# Design review: a minibinder for a RelE/ParE family toxin

## The starting design and how it sits

The starting design is an 89-residue helical minibinder. Its target is a type II toxin-antitoxin system RelE/ParE family toxin from Alphaproteobacteria, possibly a single domain of that protein. All structures and binding outcomes here are computed predictions, with no assay behind them.

Target sequence: MTKRYRTTREAENDIIRLYLEGYERFGPNQADVYAAGLIAAIEMLAEHPTMVRERRELKPPVRIHRYGSHVIVYMIEDQGIAILRVRYGRENWSGDPLGRRNT

Starting binder sequence: MKEVMEFVEEAEKEGITFPKQMQLLQLQKKIKKYEKIFKESLKAIHKAVEKFKKKMKKGKGLDEDEEIDKLRKVLRKIGKKSVKKVRAA

Modelled complex:
């Protein structure tokens, strides 16, 4: 049974932002490769949702998985995972994991 | 992938007969059709990104978050067209 994932509107926009940045800095081919790899990482998290511990010290508690220069912020749902944000890894996401500012 | 796995399972059960080998040619043709559709989709995505970049360079006072949200909707439209083409193929 394949586990499902969904992205919030905010997470989808985060992915678009990182795509645009990679496109500008490294060109379309590298942006395509990085974004596809990010999606593959999300699919892996959906397959093994508990392999990353829940960070109960964060507000709200979420699970954090690093991919390249970014971190994937997600939570487990009944039928899979919800991707809440994709943050740049050097941001202070530990103080504000869902971010009040876009990355 | 389901279609490929069904082929593998049938071939293991029945053996690799000449008709099964010719079935690989039909599968290859379908894969080529999908590749063309996705290549065109990716070109459309790149064009949408280039249009966005030009708009942001020329525009003053544009809200980046609002413009990214508009781009999201454009990208979703491109994706819907590709899915339609795959289903028709």

The binder lays helices 3 and 4 across a helical face of the target. On helix 3, I45, V49 and F52 cover target Y19, L20 and Y23, while H46 reaches target D32. On helix 4, I68, L71 and L75 gather around target I16, and D65, D69 and R76 form salt bridges with target R17, R9 and E12, respectively.

Each trial is compared with the baseline, the best design up to that point.

## Helix 3 and the surface around target Y23

Trial 1 combines H46I and F52Y. Binder H46 rests against target Y23 and P28 and hydrogen-bonds to D32, while binder F52 contacts target L20. Checked in silico, the pair looks like a major binding downgrade. No reliable bound arrangement emerges. Isoleucine cannot make histidine's hydrogen bond, and tyrosine brings a hydroxyl to a hydrophobic contact, so either could be responsible.

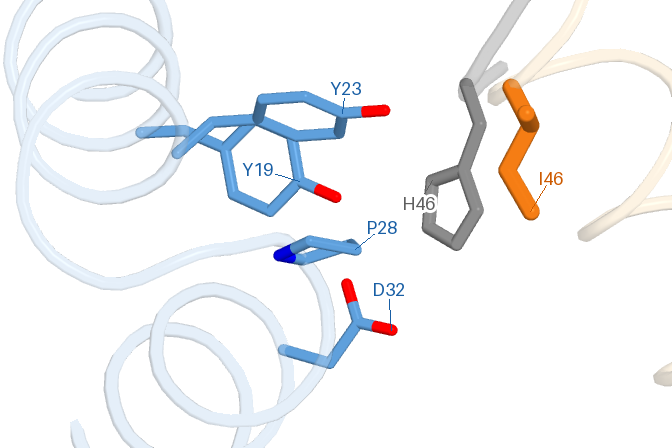
H46I near target Y19, Y23, P28 and D32, with the old side chain in gray, the new one in orange and target residues in blue. The close-ups each come from a single predicted structure, whose polar contacts are dashed; the description keeps to bonds found in a majority of the models.

Trial 2 makes L42H, H46K and D65H. Binder L42 and H46 both meet target D32, and binder D65 pairs with target R17. Our model estimates that the set sharply diminishes binding. It cannot place the binder with confidence. Lysine might seem a good partner for D32, but it lacks histidine's flat ring, and D65H removes a negative charge. These effects cannot be separated.

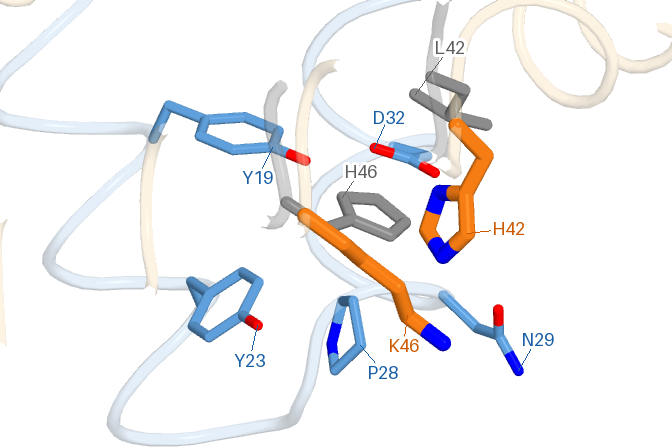
H46K and L42H with target Y19, Y23, P28, N29 and D32.

Trial 3 is Q21L, at a helix 2 position with no stable target contact. With Q21L in place, the binder is predicted to roughly match the baseline. The leucine also stays clear of the target, which probably explains the indifference. Binder L42 loses touch with target D32 at no evident cost, and the starting design remains the baseline.

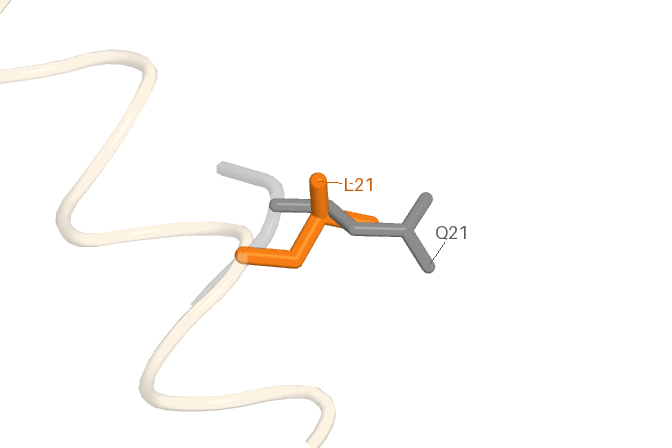
Q21L, with no target residue near enough to draw.

Trial 4 is V49L, where the valine sits among target Y19, L20 and Y23. Checked in silico, it looks like a binding downgrade. Leucine keeps the same partners and binder R72 gains a salt bridge to target E12, but binder I68 loses target L20 and binder D69 loses its hydrogen bond to target N13. The extra bulk may nudge the neighboring helix out of position.

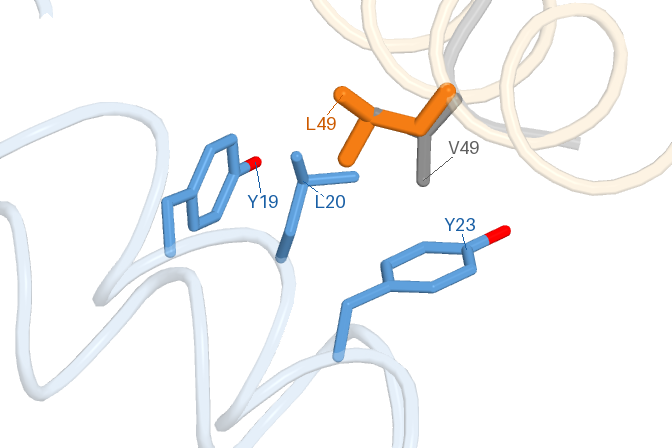
V49L among target Y19, L20 and Y23.

## The hydrophobic patch at target I16 and L20

Trial 5 is L75F, replacing a helix 4 leucine that touches target I16. Our model estimates that it boosts binding, and it enters the baseline. Phenylalanine keeps the I16 contact while binder L71 gives it up. The broader ring plausibly covers this hydrophobic side chain more fully.

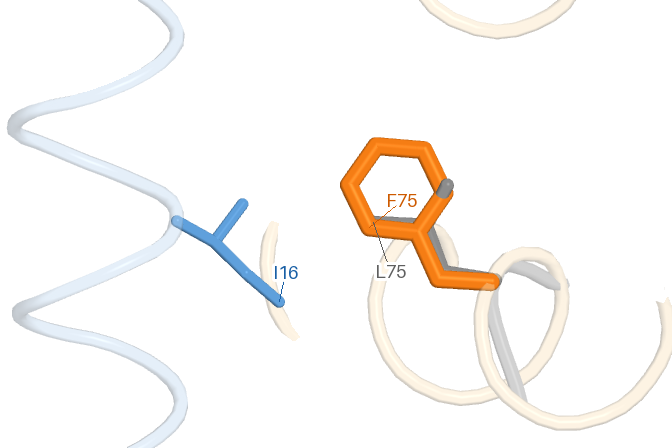
L75F beside target I16.

Trial 6 makes I45V, E50A and F52D. Binder I45 leans on target Y19, E50 touches and hydrogen-bonds to target Y23, and F52 covers target L20. With these in place, the binder is predicted to fall far short of the baseline. No dependable complex is obtained. Two side chains shrink and a charge lands on a hydrophobic patch, any of which could contribute.

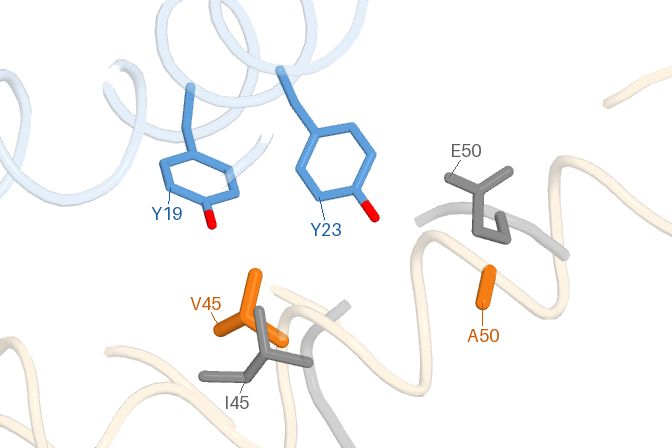
E50A and I45V with target Y19 and Y23.

Trial 7 pairs F52L with L71N. Both original residues contact target L20. Checked in silico, the pair looks like a severe binding downgrade. The binder's placement becomes uncertain. A smaller side chain and a polar one together probably leave L20 poorly covered, though their shares are unknown.

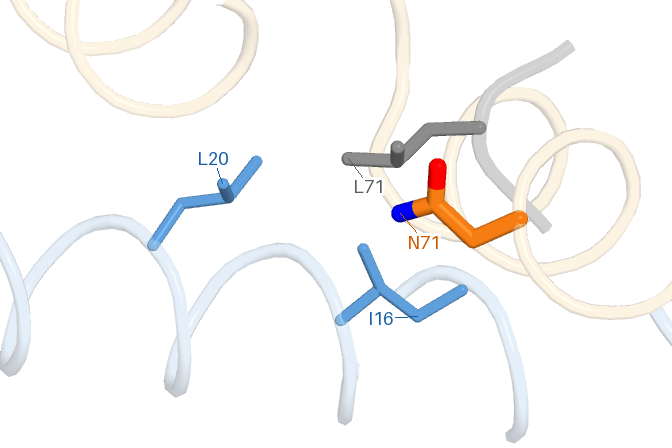
L71N with target I16 and L20, shown with the variant laid onto the earlier design's pose.

Trial 8 changes that phenylalanine over target L20 on its own, with F52I. Our model estimates that binding is greatly diminished. Isoleucine still reaches L20, but the binder shifts, adding contacts from its L71, R72 and F75 to target I16, E12 and Y19, respectively. These do not compensate. Hydrophobicity alone seems insufficient at position 52, where the ring's size and shape may set how the binder sits.

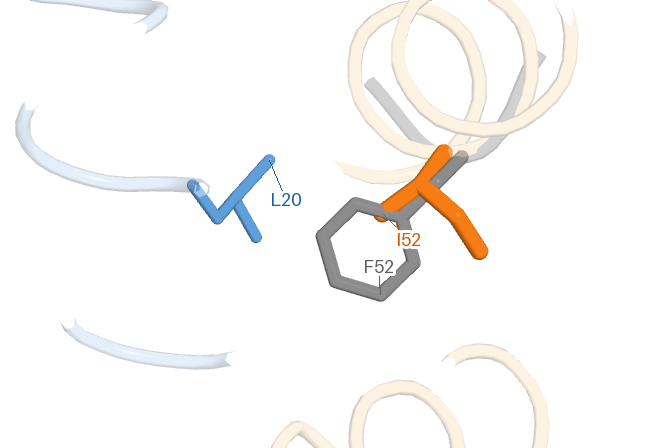
F52I next to target L20.

## Helix 4 and the charged edge at target R9 and E12

Trial 9 is R72H. The arginine lies along target R9, E12 and I16, despite sharing R9's positive charge. With R72H in place, the binder is predicted to underperform the baseline by a wide margin. Histidine hydrogen-bonds to E12 and touches E12 and I16, but no longer reaches R9, and binder I68 loses target N13 and I16. Arginine's long reach apparently matters more than the nearby like charge.

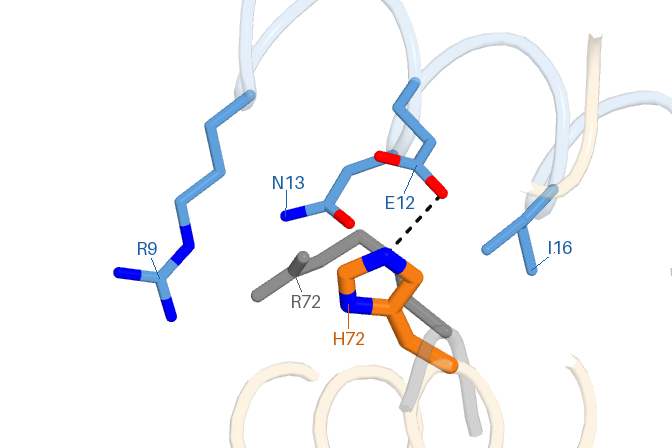
R72H with target R9, E12, N13 and I16.

Trial 10 makes I68D, D69T and F75Y. Binder I68 nestles among target N13, I16, R17 and L20, D69 bonds to target R9 and N13, and F75 covers target I16. Checked in silico, the set looks like a large binding downgrade. The prediction settles on no trustworthy arrangement. Burying aspartate at position 68 is a likely cause, but the lost salt bridge and added hydroxyl are not tested separately.

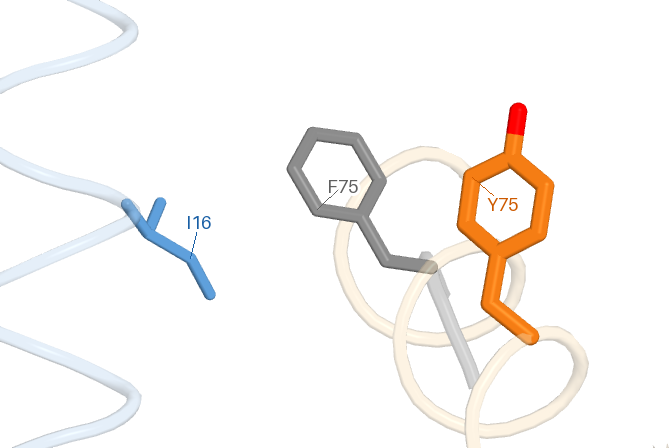
F75Y beside target I16, shown with the variant laid onto the earlier design's pose.

Trial 11 combines I45L and D69E. Binder I45 touches target Y19, and binder D69 has its salt bridge to target R9 and hydrogen bond to N13. Our model estimates that the pair diminishes binding. Glutamate preserves both polar interactions, but leucine makes no lasting target contact. Binder F75 picks up target Y19, while binder R72 trades target R9 for a salt bridge with E12. Either the lost contact at position 45 or the longer acid could explain the decline.

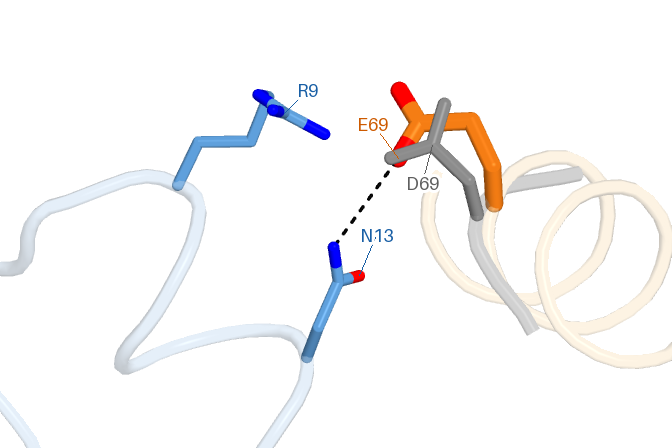
D69E with target R9 and N13.

Trial 12 makes E50Q, D69F and R72V. Binder E50 engages target Y23, D69 bonds to target R9 and N13, and R72 spans target R9, E12 and I16. With these in place, the binder is predicted to trail the baseline badly. Q50 keeps the hydrogen bond to Y23, F69 merely rests against R9, and V72 reaches only E12 and I16. Binder K53 and I68 also lose target Y23 and L20, respectively. Stripping charges from this polar edge is a plausible cause, though no mutation is isolated.

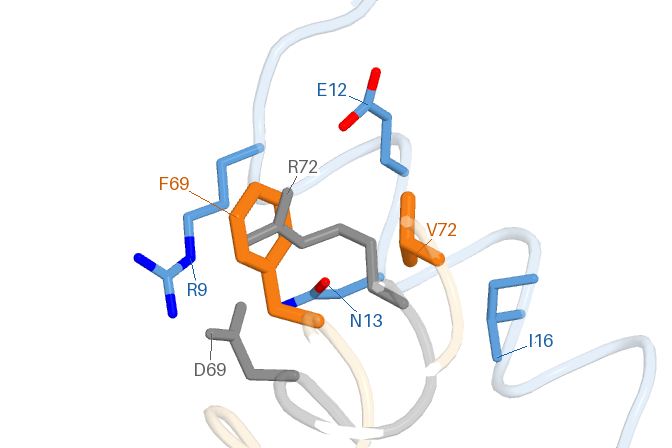
R72V and D69F with target R9, E12, N13 and I16.

## The interface rim and helices 1 and 2

Trial 13 pairs Q26G with K53Q. Binder Q26 has no consistent target contact, while K53 lies against target Y23 and forms a salt bridge with E24. Checked in silico, the pair looks like a binding upgrade, and both join the baseline. G26 remains out of contact, Q53 only grazes target L20, Y23 and E24, and binder L42 loosens from target D32. However, binder T17 and F18 now meet target E12, with F18 making a backbone hydrogen bond. Glycine may let helix 2 settle differently, but neither mutation can take sole credit.

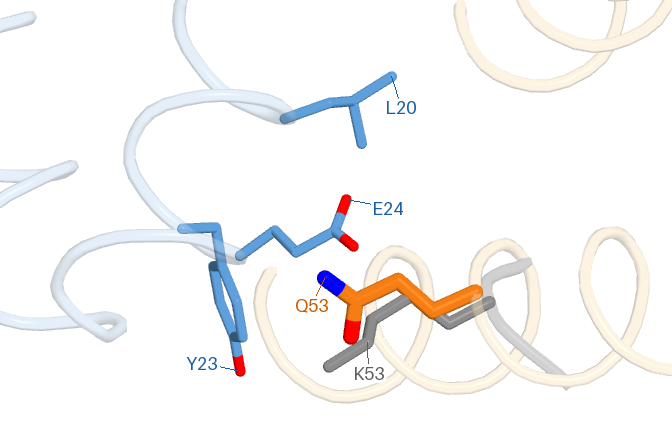
K53Q with target L20, Y23 and E24.

Trial 14 makes F7L, Q28L and S41T, on helices 1, 2 and 3. None of the original residues holds a target contact. Our model estimates that the set boosts binding, so all three are carried forward. The replacements also stay off the target, although binder D65 gains a salt bridge to target R101. The contacts do not readily explain the gain, which may come from packing within the binder.

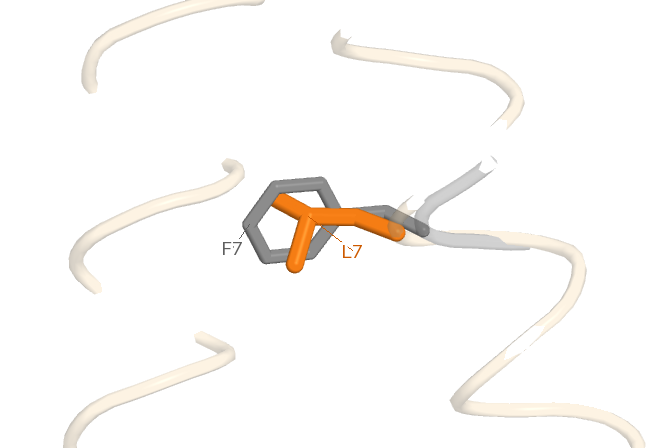
F7L, with no target residue close enough to draw.

Trial 15 is L42V, where the leucine now only brushes target D32. With L42V in place, the binder is predicted to perform about like the baseline, which is retained. Valine makes the same marginal contact. Binder Q23 gains target Y5, while binder P19 and D65 lose target I39 and R101, respectively. Position 42 seems to contribute little.

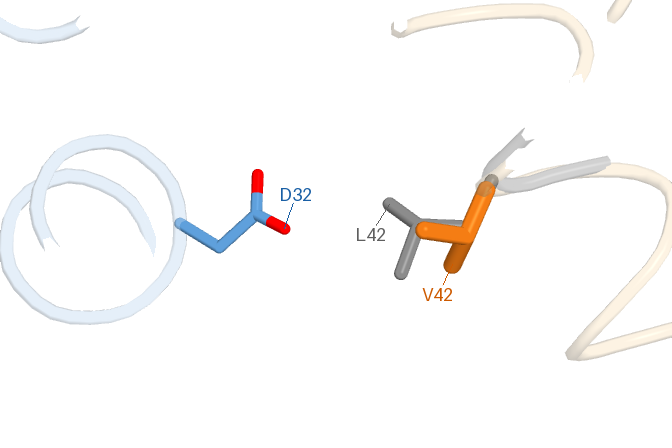
L42V near target D32.

Trial 16 is E50D, shortening an acid that touches and hydrogen-bonds to target Y23. Checked in silico, it looks like a wash, and E50 stays. Aspartate keeps both interactions, suggesting that either length can serve the tyrosine.

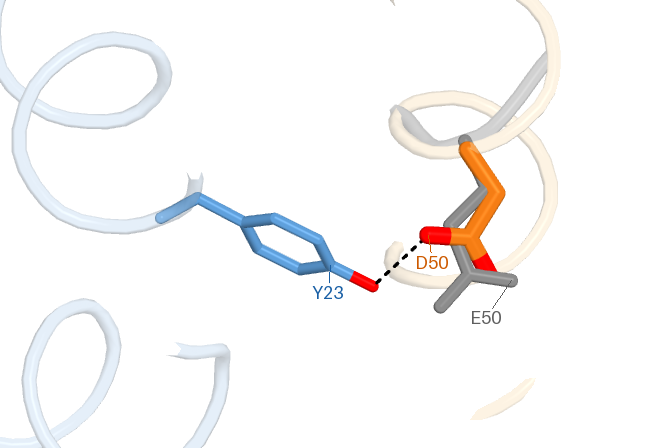
E50D beside target Y23.

## Around target L20 and R17

Trial 17 is F52E, replacing the ring that covers target L20. Our model estimates that it drastically diminishes binding. Glutamate finds no stable partner, and binder T17 and F18 let go of target E12. New hydrogen bonds from binder Q53 to the backbone of target L20 and from binder R72 to target N13 do not offset this. As with F52I, the result suggests that this site depends on a broad nonpolar ring.

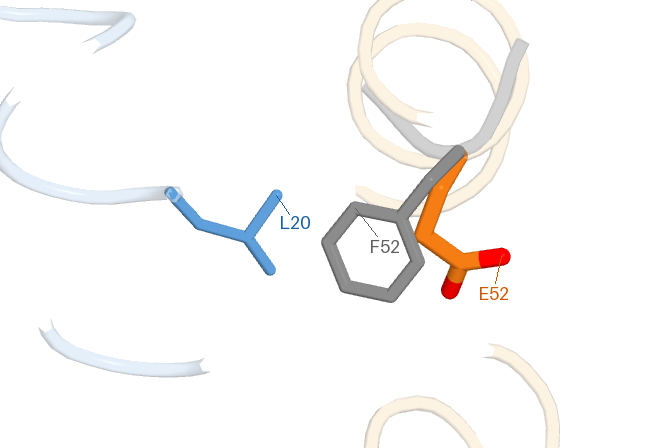
F52E near target L20.

Trial 18 is L71M, at another position touching target L20. With L71M in place, the binder is predicted to stay level with the baseline, so leucine is kept. Methionine maintains the contact. Binder Q53 gains target Y23, binder I68 and P19 lose target L20 and I39, and binder E64 approaches the like-charged target E21. A flexible hydrophobic chain of similar size appears acceptable here.

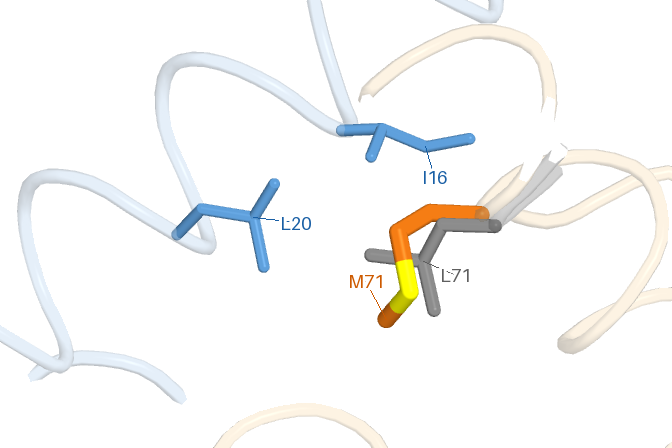
L71M with target I16 and L20.

Trial 19 is D65N, neutralizing an aspartate that forms salt bridges with target R17 and R101. Checked in silico, it looks like an even trade, and the baseline stands. Asparagine hydrogen-bonds to R17, and binder R72 gains a hydrogen bond to target N13. A neutral polar partner may be enough at this position.

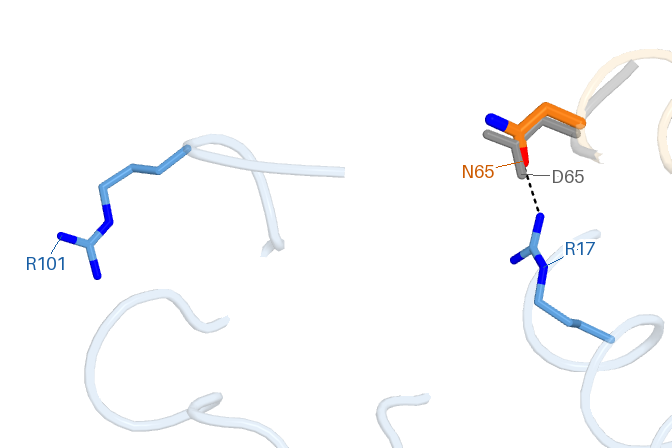
D65N with target R17 and R101.

## The resulting design

The best design comes from trial 14 and carries F7L, Q26G, Q28L, S41T, K53Q and L75F. It is predicted to bind far better than the start, with a confidently modelled interface.

Final binder sequence: MKEVMELVEEAEKEGITFPKQMQLLGLLKKIKKYEKIFKETLKAIHKAVEKFQKKMKKGKGLDEDEEIDKLRKVFRKIGKKSVKKVRAA

Helices 3 and 4 keep most of their contacts, and the binder's N-terminal portion now contributes too. Binder F18 lies against target E12, I15, I16 and Y19, while binder P19 meets target T7, E12, I15 and I39. Binder M22 also touches target I39, and binder K20 and Q23 hydrogen-bond to target Y5, with Q23 reaching target E43 as well. On helix 1, E3 and E14 form salt bridges with target K3 and R4.

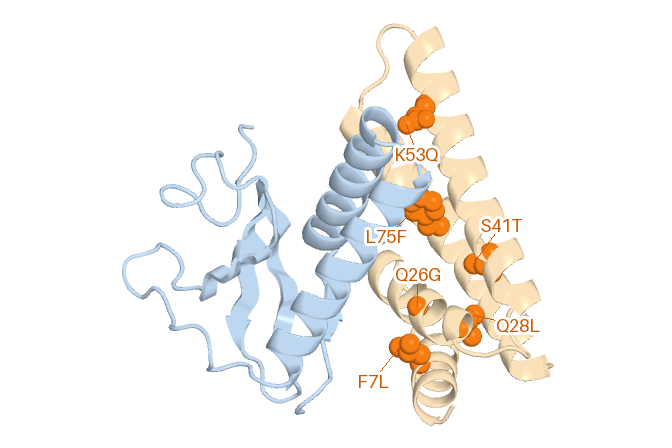
The whole final complex, with the target in pale blue, the binder in pale orange and side chains that differ from the start as orange spheres.

## What this target wants from a binder

The predictions favor closely fitted hydrophobic cover over target I16, Y19, L20 and Y23. On the binder, that means phenylalanine at 52 and 75, a compact valine at 49, and leucine or methionine at 71. I45, H46 and I68 are sensible to keep, although they change only in combination with other mutations.

Around that core, the predictions favor a long arginine at 72, an acid of either length at 50 for target Y23, and aspartate or asparagine at 65 for target R17. Binder D69 and R76 complement target R9 and E12, though neither is tested alone. The salt bridge from position 53 appears dispensable, at least alongside G26. Gains also accompany the added contacts near the start of helix 2 and changes away from the interface.

The predictions disfavor replacing the ring at 52, enlarging 49, shortening 72, and combinations that put polar or charged side chains into the hydrophobic patch. New hydrogen bonds or salt bridges elsewhere do not make up for disturbing that fit in these models.